One tryptophan stands out in the patch of ethanolamine kinase that this antibody is designed to cover: a broad, flat, nonpolar side chain on a helix otherwise crowded with charge. The target is the enzyme from the green alga Haematococcus lacustris, possibly a single domain of it.

Target sequence: MAEDAAVKEMGQPPGAESQDVPAVLSDAQLDKLCAEADLFALVSHTFWGIWALVQARYSPIDFDYLEYSAMRWREYHRRKPDTFTAAKQAFLPAA

Starting antibody, heavy and light variable domains: VH: QVQLQQWGAGLLKPSETLSLTCAVYGGSISNSYLSWIRQPPGKGLEWIGEIDNSGITSYNPSLKSRVTISVDTSKNQFSLKLSSVTAADTAVYYCAREDLEKMTTGLGNWGQGTLVTVSS VL: DVVMTQSPLSLPVTPGEPASISCRSSQSVEVLGGYNYLDWYLQKPGQSPQLLIYLASRRASGVPDRFSGSGSGTDFTLKISRVEAEDVGVYYCMQNLYLPVTFGQGTKVEIK

Predicted structure:
């Protein structure tokens, strides 16, 4: 039973509405969100790469699914080093 | 059928910023990887960097802090800036394009080249 | 960086005879599914490079069938079945699987 107040940033602090554009995300929080989004984008390249291999086997459509798969795997390999570097910087605290 | 035409200043002094522009005719830059490659006189080809169809740039680490590649979709153009040039940056500079729509994965379209000379 | 090594660096040929150029990469450029991100380019004298072969073995549009590419993983070959005078220039292999994109040193093909 772990679902008590975990979803509640409840009782908005006084004065939160007085800001023009509240600083919901600090620069560090934004870096983490961007790093997470980039990790999901990297995973999507693997997903669509595999999906296209399946389509090359089973689809009746005259489309070069093998070439499409290869392009998604290229994106995966090209993005992986920078994506992992950004994730390490965003999520691994300096001790 | 797609043609790339490039321009920019060909003579620079050390410490200046190299600035080149490449226009794409007969096709859209929206479904393209757009690259810059250079060739020092008498030497081979060196990839400078690219900008993909989502606007994400990737640069050669050897040049990383000095390179900016940008796109102007309204003009169907993309550009290269290389700051703090030295004589080592003397080369012929090429723009090039990979067409992502046709899934031909090579650089099928190249500009005519621009010789940039850095002198004292 | 993936190092691309071409052999030979100079290749004098007699028109009508075959020519062969080797390219080796310091790591595999093959992806799942069996495609290899290895291109071949020709730079004729005074011209921009032009794409000949992509994905190791596919001819670009307008490239004569006397050009063929083969190989996989780290070892690739460009063959010209019968060299013509218009084929002179410097041939480059290129990998574009990993960043930075890297070229071989070039092979200068010339008529002897």
């Amino acid at each position: 039973m772990a679902e008590d107040a975990a979803v509640k940033e409840m009782g908005q602090p006084p004065g939160a509405e007085s800001q023009d554009v509240p600083a919901v995300l600090s620069d560090a929080q934004l870096d983490k969100l961007c790093a997470e989004a980039d990790l999901f984008a990297l995973v999507s390249h693997t997903f669509w790469g595999i999906w296209a291999l399946v389509q090359a086997r089973y689809s009746p459509i005259d489309f070069d699914y093998l070439e499409y798969s290869a392009m998604r795997w290229r994106e995966y390999h090209r993005r992986k080093p920078d994506t992992f570097t950004a994730a390490k910087q965003a999520f691994l605290p300096a001790a | 059928q797609v043609q790339l035409q490039q321009w920019g200043a060909g003579l620079l002094k050390p410490s200046e910023t190299l600035s080149l522009t490449c226009a794409v005719y007969g096709g859209s830059i929206s479904n393209s990887y757009l690259s810059w490659i250079r060739q020092p006189p008498g030497k081979g080809l060196e990839w400078i960097g690219e900008i993909d169809n989502s606007g994400i740039t990737s640069y050669n680490p050897s040049l990383k802090s000095r390179v900016t590649i940008s796109v102007d979709t309204s003009k169907n153009q993309f550009s290269l800036k290389l700051s703090s040039v030295t004589a080592a940056d003397t080369a012929v500079y090429y723009c090039a394009r990979e067409d992502l729509e046709k899934m031909t994965t090579g650089l099928g379209n190249w500009g005519q080249g621009t010789l940039v000379t850095v002198s004292s | 960086d993936v190092v691309m090594t071409q052999s030979p660096l100079s290749l004098p040929v007699t028109p009508g005879e075959p020519a062969s150029i080797s390219c080796r990469s310091s790591q595999s450029v093959e992806v799942l599914g069996g495609y290899n991100y290895l291109d071949w380019y020709l730079q004729k004298p005074g011209q921009s490079p032009q794409l000949l072969i992509y994905l190791a073995s596919r001819r670009a549009s307008g490239v004569p069938d006397r050009f063929s590419g083969s190989g996989s993983g780290t070892d690739f070959t460009l063959k010209i079945s019968r060299v013509e005078a218009e084929d002179v220039g410097v041939y480059y292999c290129m990998q574009n699987l990993y960043l930075p994109v890297t070229f071989g040193q070039g092979t200068k093909v010339e008529i002897k």

That tryptophan is Trp73. Around it on the target sit Arg74, Arg78 and Arg79, the acidic Glu67 and Glu75, and a nonpolar stretch that includes Leu66, Ala70 and Met71. In the starting model, the light chain's first loop, CDR-L1, covers Trp73 with Val31 and Leu32. The heavy chain brings acids to the arginines: Glu50 to Arg78, Asp52 to Arg79 and Glu98 to Arg74. Antibody residues are numbered sequentially along each chain.

Every effect described here rests on how a structure prediction model scores the interface; the structures are computed too, and nothing has been measured. Each step is compared with the parent sequence, meaning the best design so far, which changes only when a step ranks higher.

What happens if light Leu32, in CDR-L1, becomes aromatic through Leu32Phe? Computed binding stays about level, so the parent sequence keeps its leucine. Leu32 touches both Leu53 and Trp73 of the target, while Phe32 keeps only Trp73. An aromatic ring is a reasonable partner for tryptophan, but here it probably just offsets the lost leucine contact.

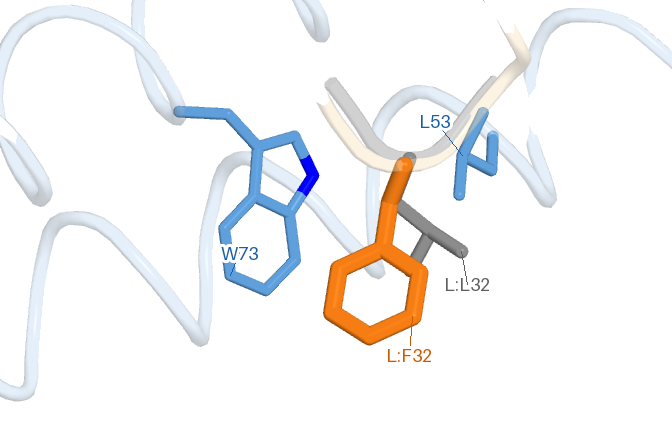
Light Leu32Phe near target residues Leu53 and Trp73, with the old side chain in gray, the new one in orange and the target in blue. In every panel, a dashed line is a polar contact in that particular model; the text counts only contacts that most of the models share.

And if the same light-chain residue is made a proline instead, Leu32Pro? This one ranks higher, and Pro32 joins the parent sequence. Proline also gives up Leu53 and keeps Trp73, just as phenylalanine does, so the local contacts don't explain the difference. What changes is farther off: heavy Glu50 now packs against Arg78 and light Asn96 gains a hydrogen bond to it, while heavy Tyr33 loses its packing on Glu75. The firmer hold on Arg78 may contribute.

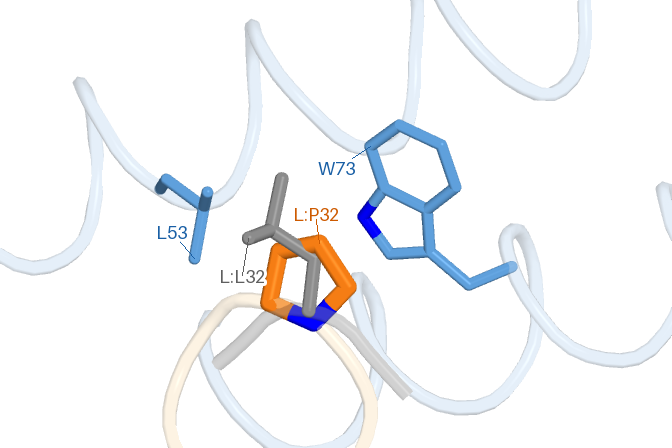
Light Leu32Pro near target residues Leu53 and Trp73.

Can three nonpolar substitutions together, heavy Ile56Val in CDR-H2, light Gly33Leu in CDR-L1 and light Leu97Ile in CDR-L3, improve the fit? The trio ranks lower, and the parent sequence stands. The contacts make that hard to explain. Leu33 packs on target Leu53 and Leu66, which glycine only grazes, and Ile97 holds Arg74 and His77 while adding a backbone-to-backbone hydrogen bond with Arg78. Val56 makes the same slight contact with Arg79 as before. Heavy Tyr33 regains its packing on Glu75 and adds a hydrogen bond to Arg79, though Glu50 no longer packs on Arg78. The fall can't be assigned to any one of the three.

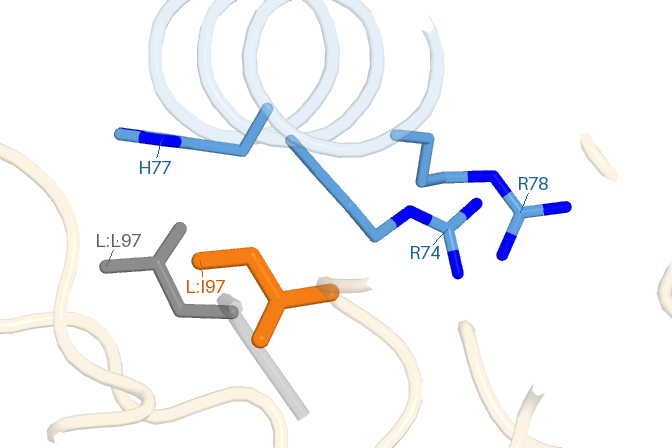
Light Leu97Ile near target residues Arg74, His77 and Arg78.

Does a larger, aromatic side chain help against Arg78 when light Leu99, in CDR-L3, is changed by Leu99Phe? By the model, it is neither more nor less likely to bind, and leucine stays. Both side chains pack on Arg78. Around them, heavy Tyr33 gains packing on Glu75, while Glu50 loses its packing on Arg78 and the backbone of light Asn96 loses a hydrogen bond to that arginine. The extra size seems to bring nothing that these losses don't cancel.

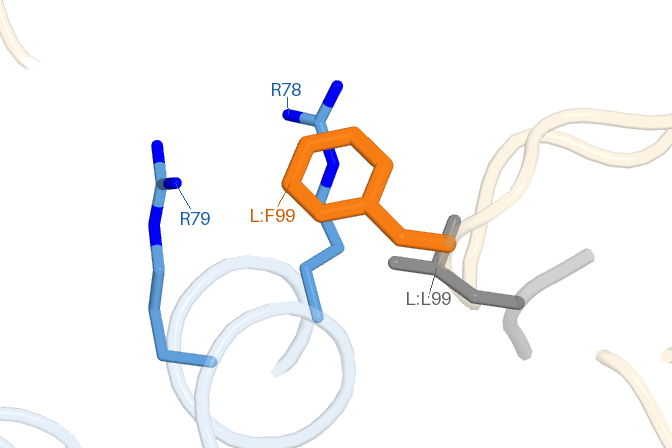
Light Leu99Phe near target residues Arg78 and Arg79.

What does a negative charge do beside the tryptophan, in light Val31Glu of CDR-L1? It is expected to reduce affinity, and Val31 remains. Valine packs on both Ala70 and Trp73; glutamate keeps Ala70 and loses Trp73. Light Tyr37 also loses its hydrogen bond to the backbone of Met71. A charged side chain is probably a poor match for this nonpolar corner.

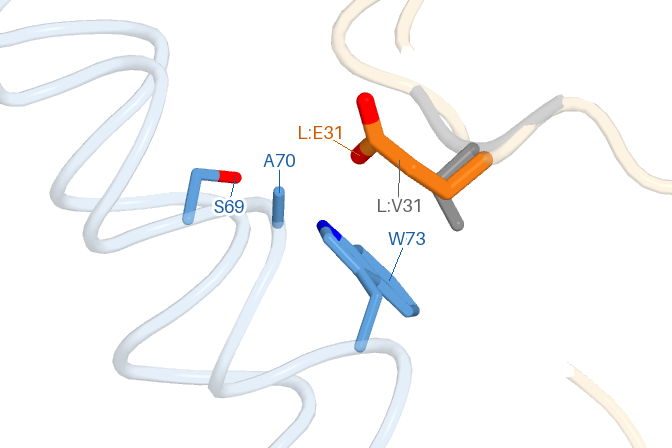
Light Val31Glu near target residues Ser69, Ala70 and Trp73.

What if heavy Ile29Leu in CDR-H1 is combined with two CDR-L1 substitutions, light Pro32Leu, which restores the starting residue, and light Tyr37Phe? The combination ranks about even with the parent sequence, so none of it is carried forward. Leu32 again reaches Leu53 as well as Trp73. Phe37 has no hydroxyl, so the hydrogen bonds to the backbone of Ala70 and Met71 disappear, but it packs on both residues and on Arg74. Heavy residue 29 has no steady contact either way. Tyr33 gains contacts with Glu75 and Arg79, while Glu50 and Asn96 each lose one with Arg78. Gains and losses appear to balance, with no way to separate the three.

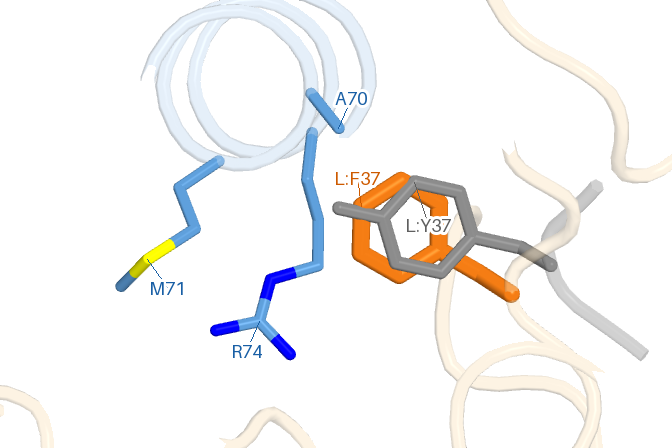
Light Tyr37Phe near target residues Ala70, Met71 and Arg74.

Would a small polar residue serve at light position 32, as in Pro32Ser? The substitution is computed to be unfavorable, and proline stays. Serine still touches Trp73, but Glu50's packing on Arg78 and Asn96's hydrogen bond to it are both lost. Serine is also smaller and more polar than proline, which likely makes it a weaker partner for tryptophan.

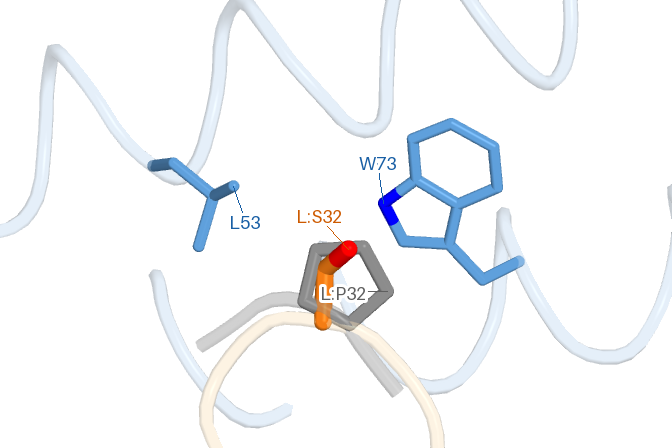
Light Pro32Ser near target residues Leu53 and Trp73.

How does the design take three changes to its tyrosines at once: heavy Tyr33Trp in CDR-H1, light Tyr35Arg in CDR-L1 and light Tyr98Phe in CDR-L3? Computed binding goes down by a large margin, and all three are dropped. In the parent sequence, Tyr33 hydrogen-bonds to Glu75, Tyr35 packs on Leu66, Glu67 and Ala70, and Tyr98 packs on His77. For the variant, the model can't place the antibody on the target with any confidence, so there are no new contacts to interpret and no single substitution to blame.

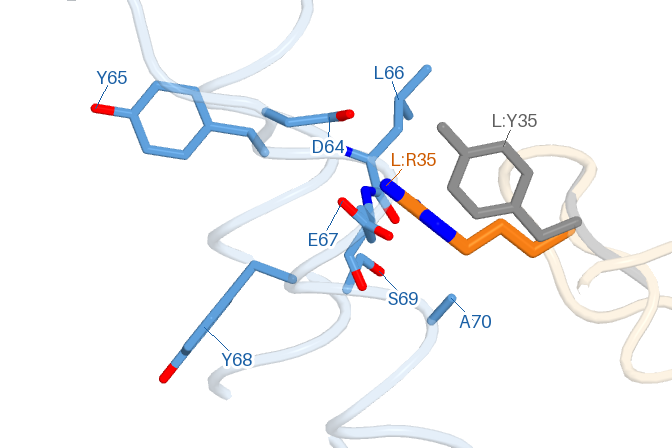
Light Tyr35Arg, laid onto the earlier design's pose, near target residues Asp64 to Ala70.

Light Tyr37Phe returns in new company, with heavy Thr104Ile in CDR-H3 and light Val101Leu in CDR-L3: what does this set do? It is more likely to bind, by the model, and all three substitutions enter the parent sequence. Phe37 loses the hydrogen bonds to the backbone of Ala70 and Met71 but still packs on Ala70 and Arg74. Ile104 has no steady contact with the target, and Leu101 only grazes Arg78, as valine did. The visible gains lie at neighbors: heavy Thr105 packs on Met71 and its backbone hydrogen-bonds to Arg74, and light Asn96 also hydrogen-bonds to Arg74. The credit belongs to the set.

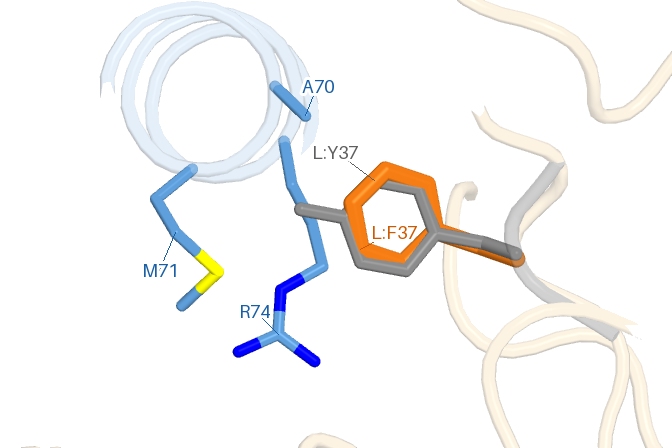
Light Tyr37Phe near target residues Ala70, Met71 and Arg74.

Does that heavy Thr105, in CDR-H3, need its methyl group, or will Thr105Ser do? The two rank about the same, and threonine is kept. Serine still packs on Met71, though the backbone hydrogen bond to Arg74 is gone. Heavy Met103 picks up Tyr68, light Phe37 picks up Met71, and heavy Asp52 no longer sits close to the like-charged Glu75. These small shifts plausibly cancel out.

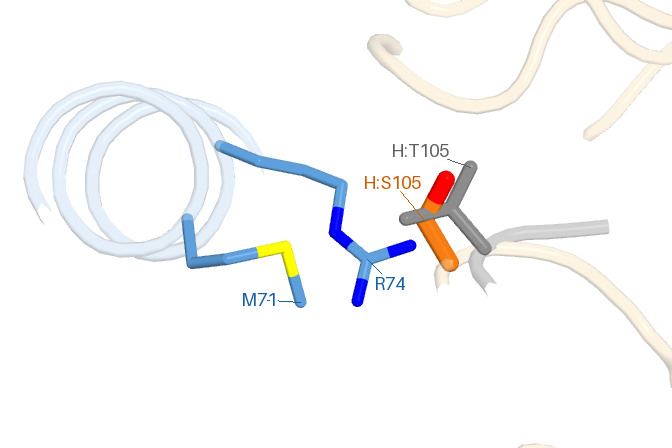
Heavy Thr105Ser near target residues Met71 and Arg74.

Asp52 in CDR-H2 pairs with Arg79 but lies near Glu75, so what follows from replacing its charge with an aromatic ring, heavy Asp52Tyr? Predicted affinity barely moves, and aspartate stays. Tyr52 makes no steady contact with the target, so the salt bridge to Arg79 and the repulsion from Glu75 vanish together, which may be why the result is flat. Heavy Tyr33 also gains packing on Glu75, and heavy Lys64 forms a salt bridge with target Asp82.

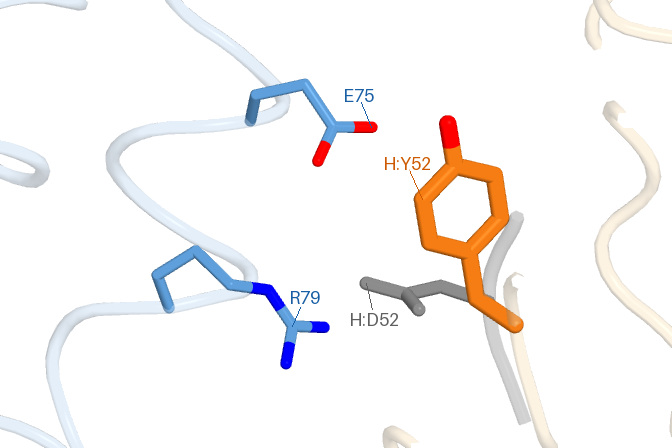
Heavy Asp52Tyr near target residues Glu75 and Arg79.

What if a large contact residue in CDR-L1 is cut down to a small one, light Tyr35Ser? The change is computed to be favorable, and Ser35 becomes part of the parent sequence. Tyrosine packs on Leu66, Glu67 and Ala70; serine merely grazes Leu66 and Ala70. In exchange, CDR-H3 makes more of its nonpolar side chains: Leu100 packs on Met71, and Met103 on Phe63 and Tyr68. The smaller residue may relieve crowding and let the heavy chain settle in, though that is an inference.

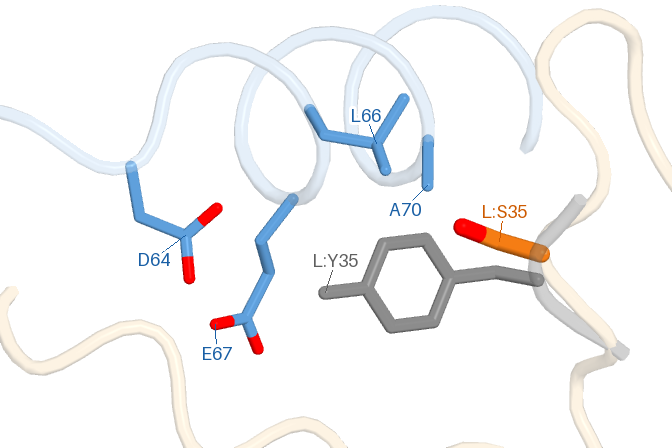
Light Tyr35Ser near target residues Asp64, Leu66, Glu67 and Ala70.

Can heavy Ile56Tyr in CDR-H2, light Pro32Arg in CDR-L1 and light Leu97Ala in CDR-L3 work together? The set ranks lower and is set aside. Tyr56 does find partners, packing on Arg79 and hydrogen-bonding to Asp82, and Arg32 still packs on Trp73. Ala97, however, only grazes Arg74 and His77, where leucine packs firmly. Heavy Tyr33 trades Arg78 for Glu75, light Val31 reaches His77, and the backbone of Asn96 hydrogen-bonds to Arg78. The lost bulk at position 97 is a plausible cause, but the set doesn't isolate it.

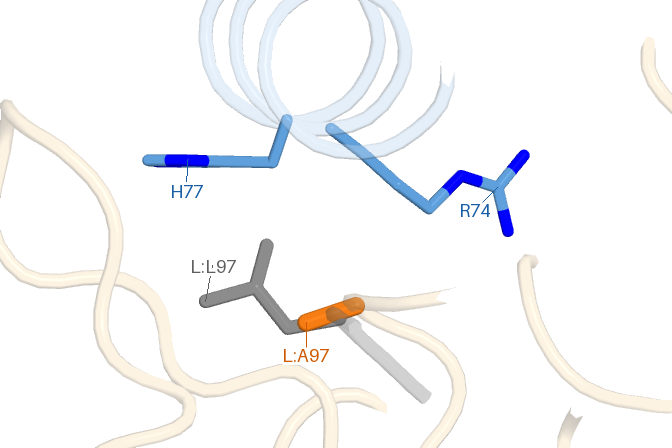
Light Leu97Ala near target residues Arg74 and His77.

What becomes of the interface with heavy Tyr33Ile in CDR-H1, light Val31Pro in CDR-L1 and light Tyr98Phe in CDR-L3? As a group they are expected to reduce affinity, and the parent sequence is unchanged. Ile33 can't replace tyrosine's hydrogen bond to Glu75, loses the packing on Arg78 and only brushes Arg74. Pro31 keeps Trp73 but drops Ala70, while Phe98 holds on to His77. Leu100, Met103 and light Arg58 each lose a packing contact as well. The loss of tyrosine's polar group probably matters, but the blame is shared.

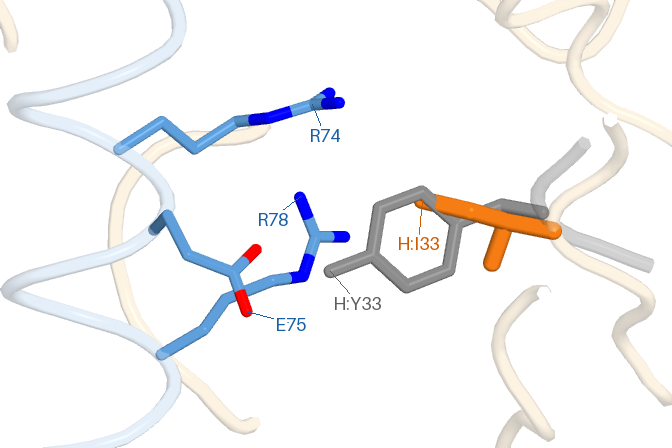
Heavy Tyr33Ile near target residues Arg74, Glu75 and Arg78.

Taken alone, is light Pro32Arg any different from proline in CDR-L1? Hardly: the model ranks the two about equal, and proline remains. Arginine's long side chain still packs on Trp73, which may be enough to make up for its charge. The result also suggests that arginine here was not, by itself, what pulled down the earlier set containing it.

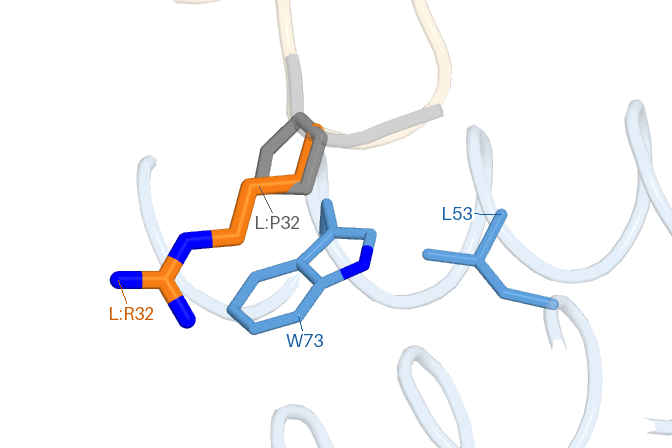
Light Pro32Arg near target residues Leu53 and Trp73.

The best design overall is therefore the parent sequence that came out of Tyr35Ser. It carries heavy Thr104Ile and light Leu32Pro, Tyr35Ser, Tyr37Phe and Val101Leu, and it ranks far higher than the starting antibody, with moderate confidence in its predicted interface.

Final antibody, heavy and light variable domains: VH: QVQLQQWGAGLLKPSETLSLTCAVYGGSISNSYLSWIRQPPGKGLEWIGEIDNSGITSYNPSLKSRVTISVDTSKNQFSLKLSSVTAADTAVYYCAREDLEKMITGLGNWGQGTLVTVSS VL: DVVMTQSPLSLPVTPGEPASISCRSSQSVEVPGGSNFLDWYLQKPGQSPQLLIYLASRRASGVPDRFSGSGSGTDFTLKISRVEAEDVGVYYCMQNLYLPLTFGQGTKVEIK

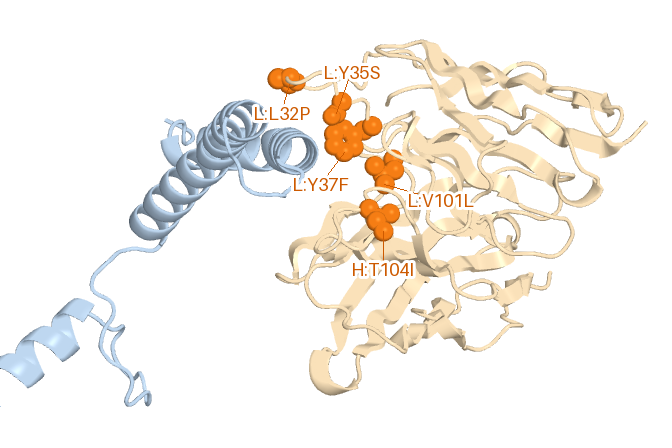
The whole final complex, with the target in pale blue, the antibody in pale orange and the side chains that differ from the start as orange spheres.

What does this target want from a binder? Around Trp73 and Ala70, the predictions favor compact, nonpolar side chains from CDR-L1. Valine at light 31 looks worth keeping, since glutamate alone ranks lower and proline falls within a group. At light 32, proline does best, phenylalanine and arginine are tolerated in single swaps, and serine is best avoided. Light 35 prefers small serine to bulky tyrosine, and light 37 accepts phenylalanine, though only combinations have tested it.

The arginines call for acids and hydrogen bonds. In the final model, heavy Glu50 and Glu98 pair with Arg78 and Arg74, and light Asn96 bonds to both; none of the three was varied, so their value is inferred from charge and polarity. Asp52 looks replaceable. Heavy Tyr33 gives Glu75 a hydrogen-bonding partner, and both groups that replace it rank lower, which is a reason for caution rather than proof. Light Arg58, also untested, offers the positive charge that Asp64 and Glu67 call for.

Met71 and its neighbors suit the nonpolar side chains of CDR-H3, Leu100 and Met103, with either threonine or serine beside them at 105. In CDR-L3, leucine at 97 seems the safer choice over Arg74 and His77, since both groups that change it rank lower, while 99 takes leucine or phenylalanine equally well. Above all, the predictions advise against placing a negative charge beside Trp73, and against changing several contact tyrosines at once.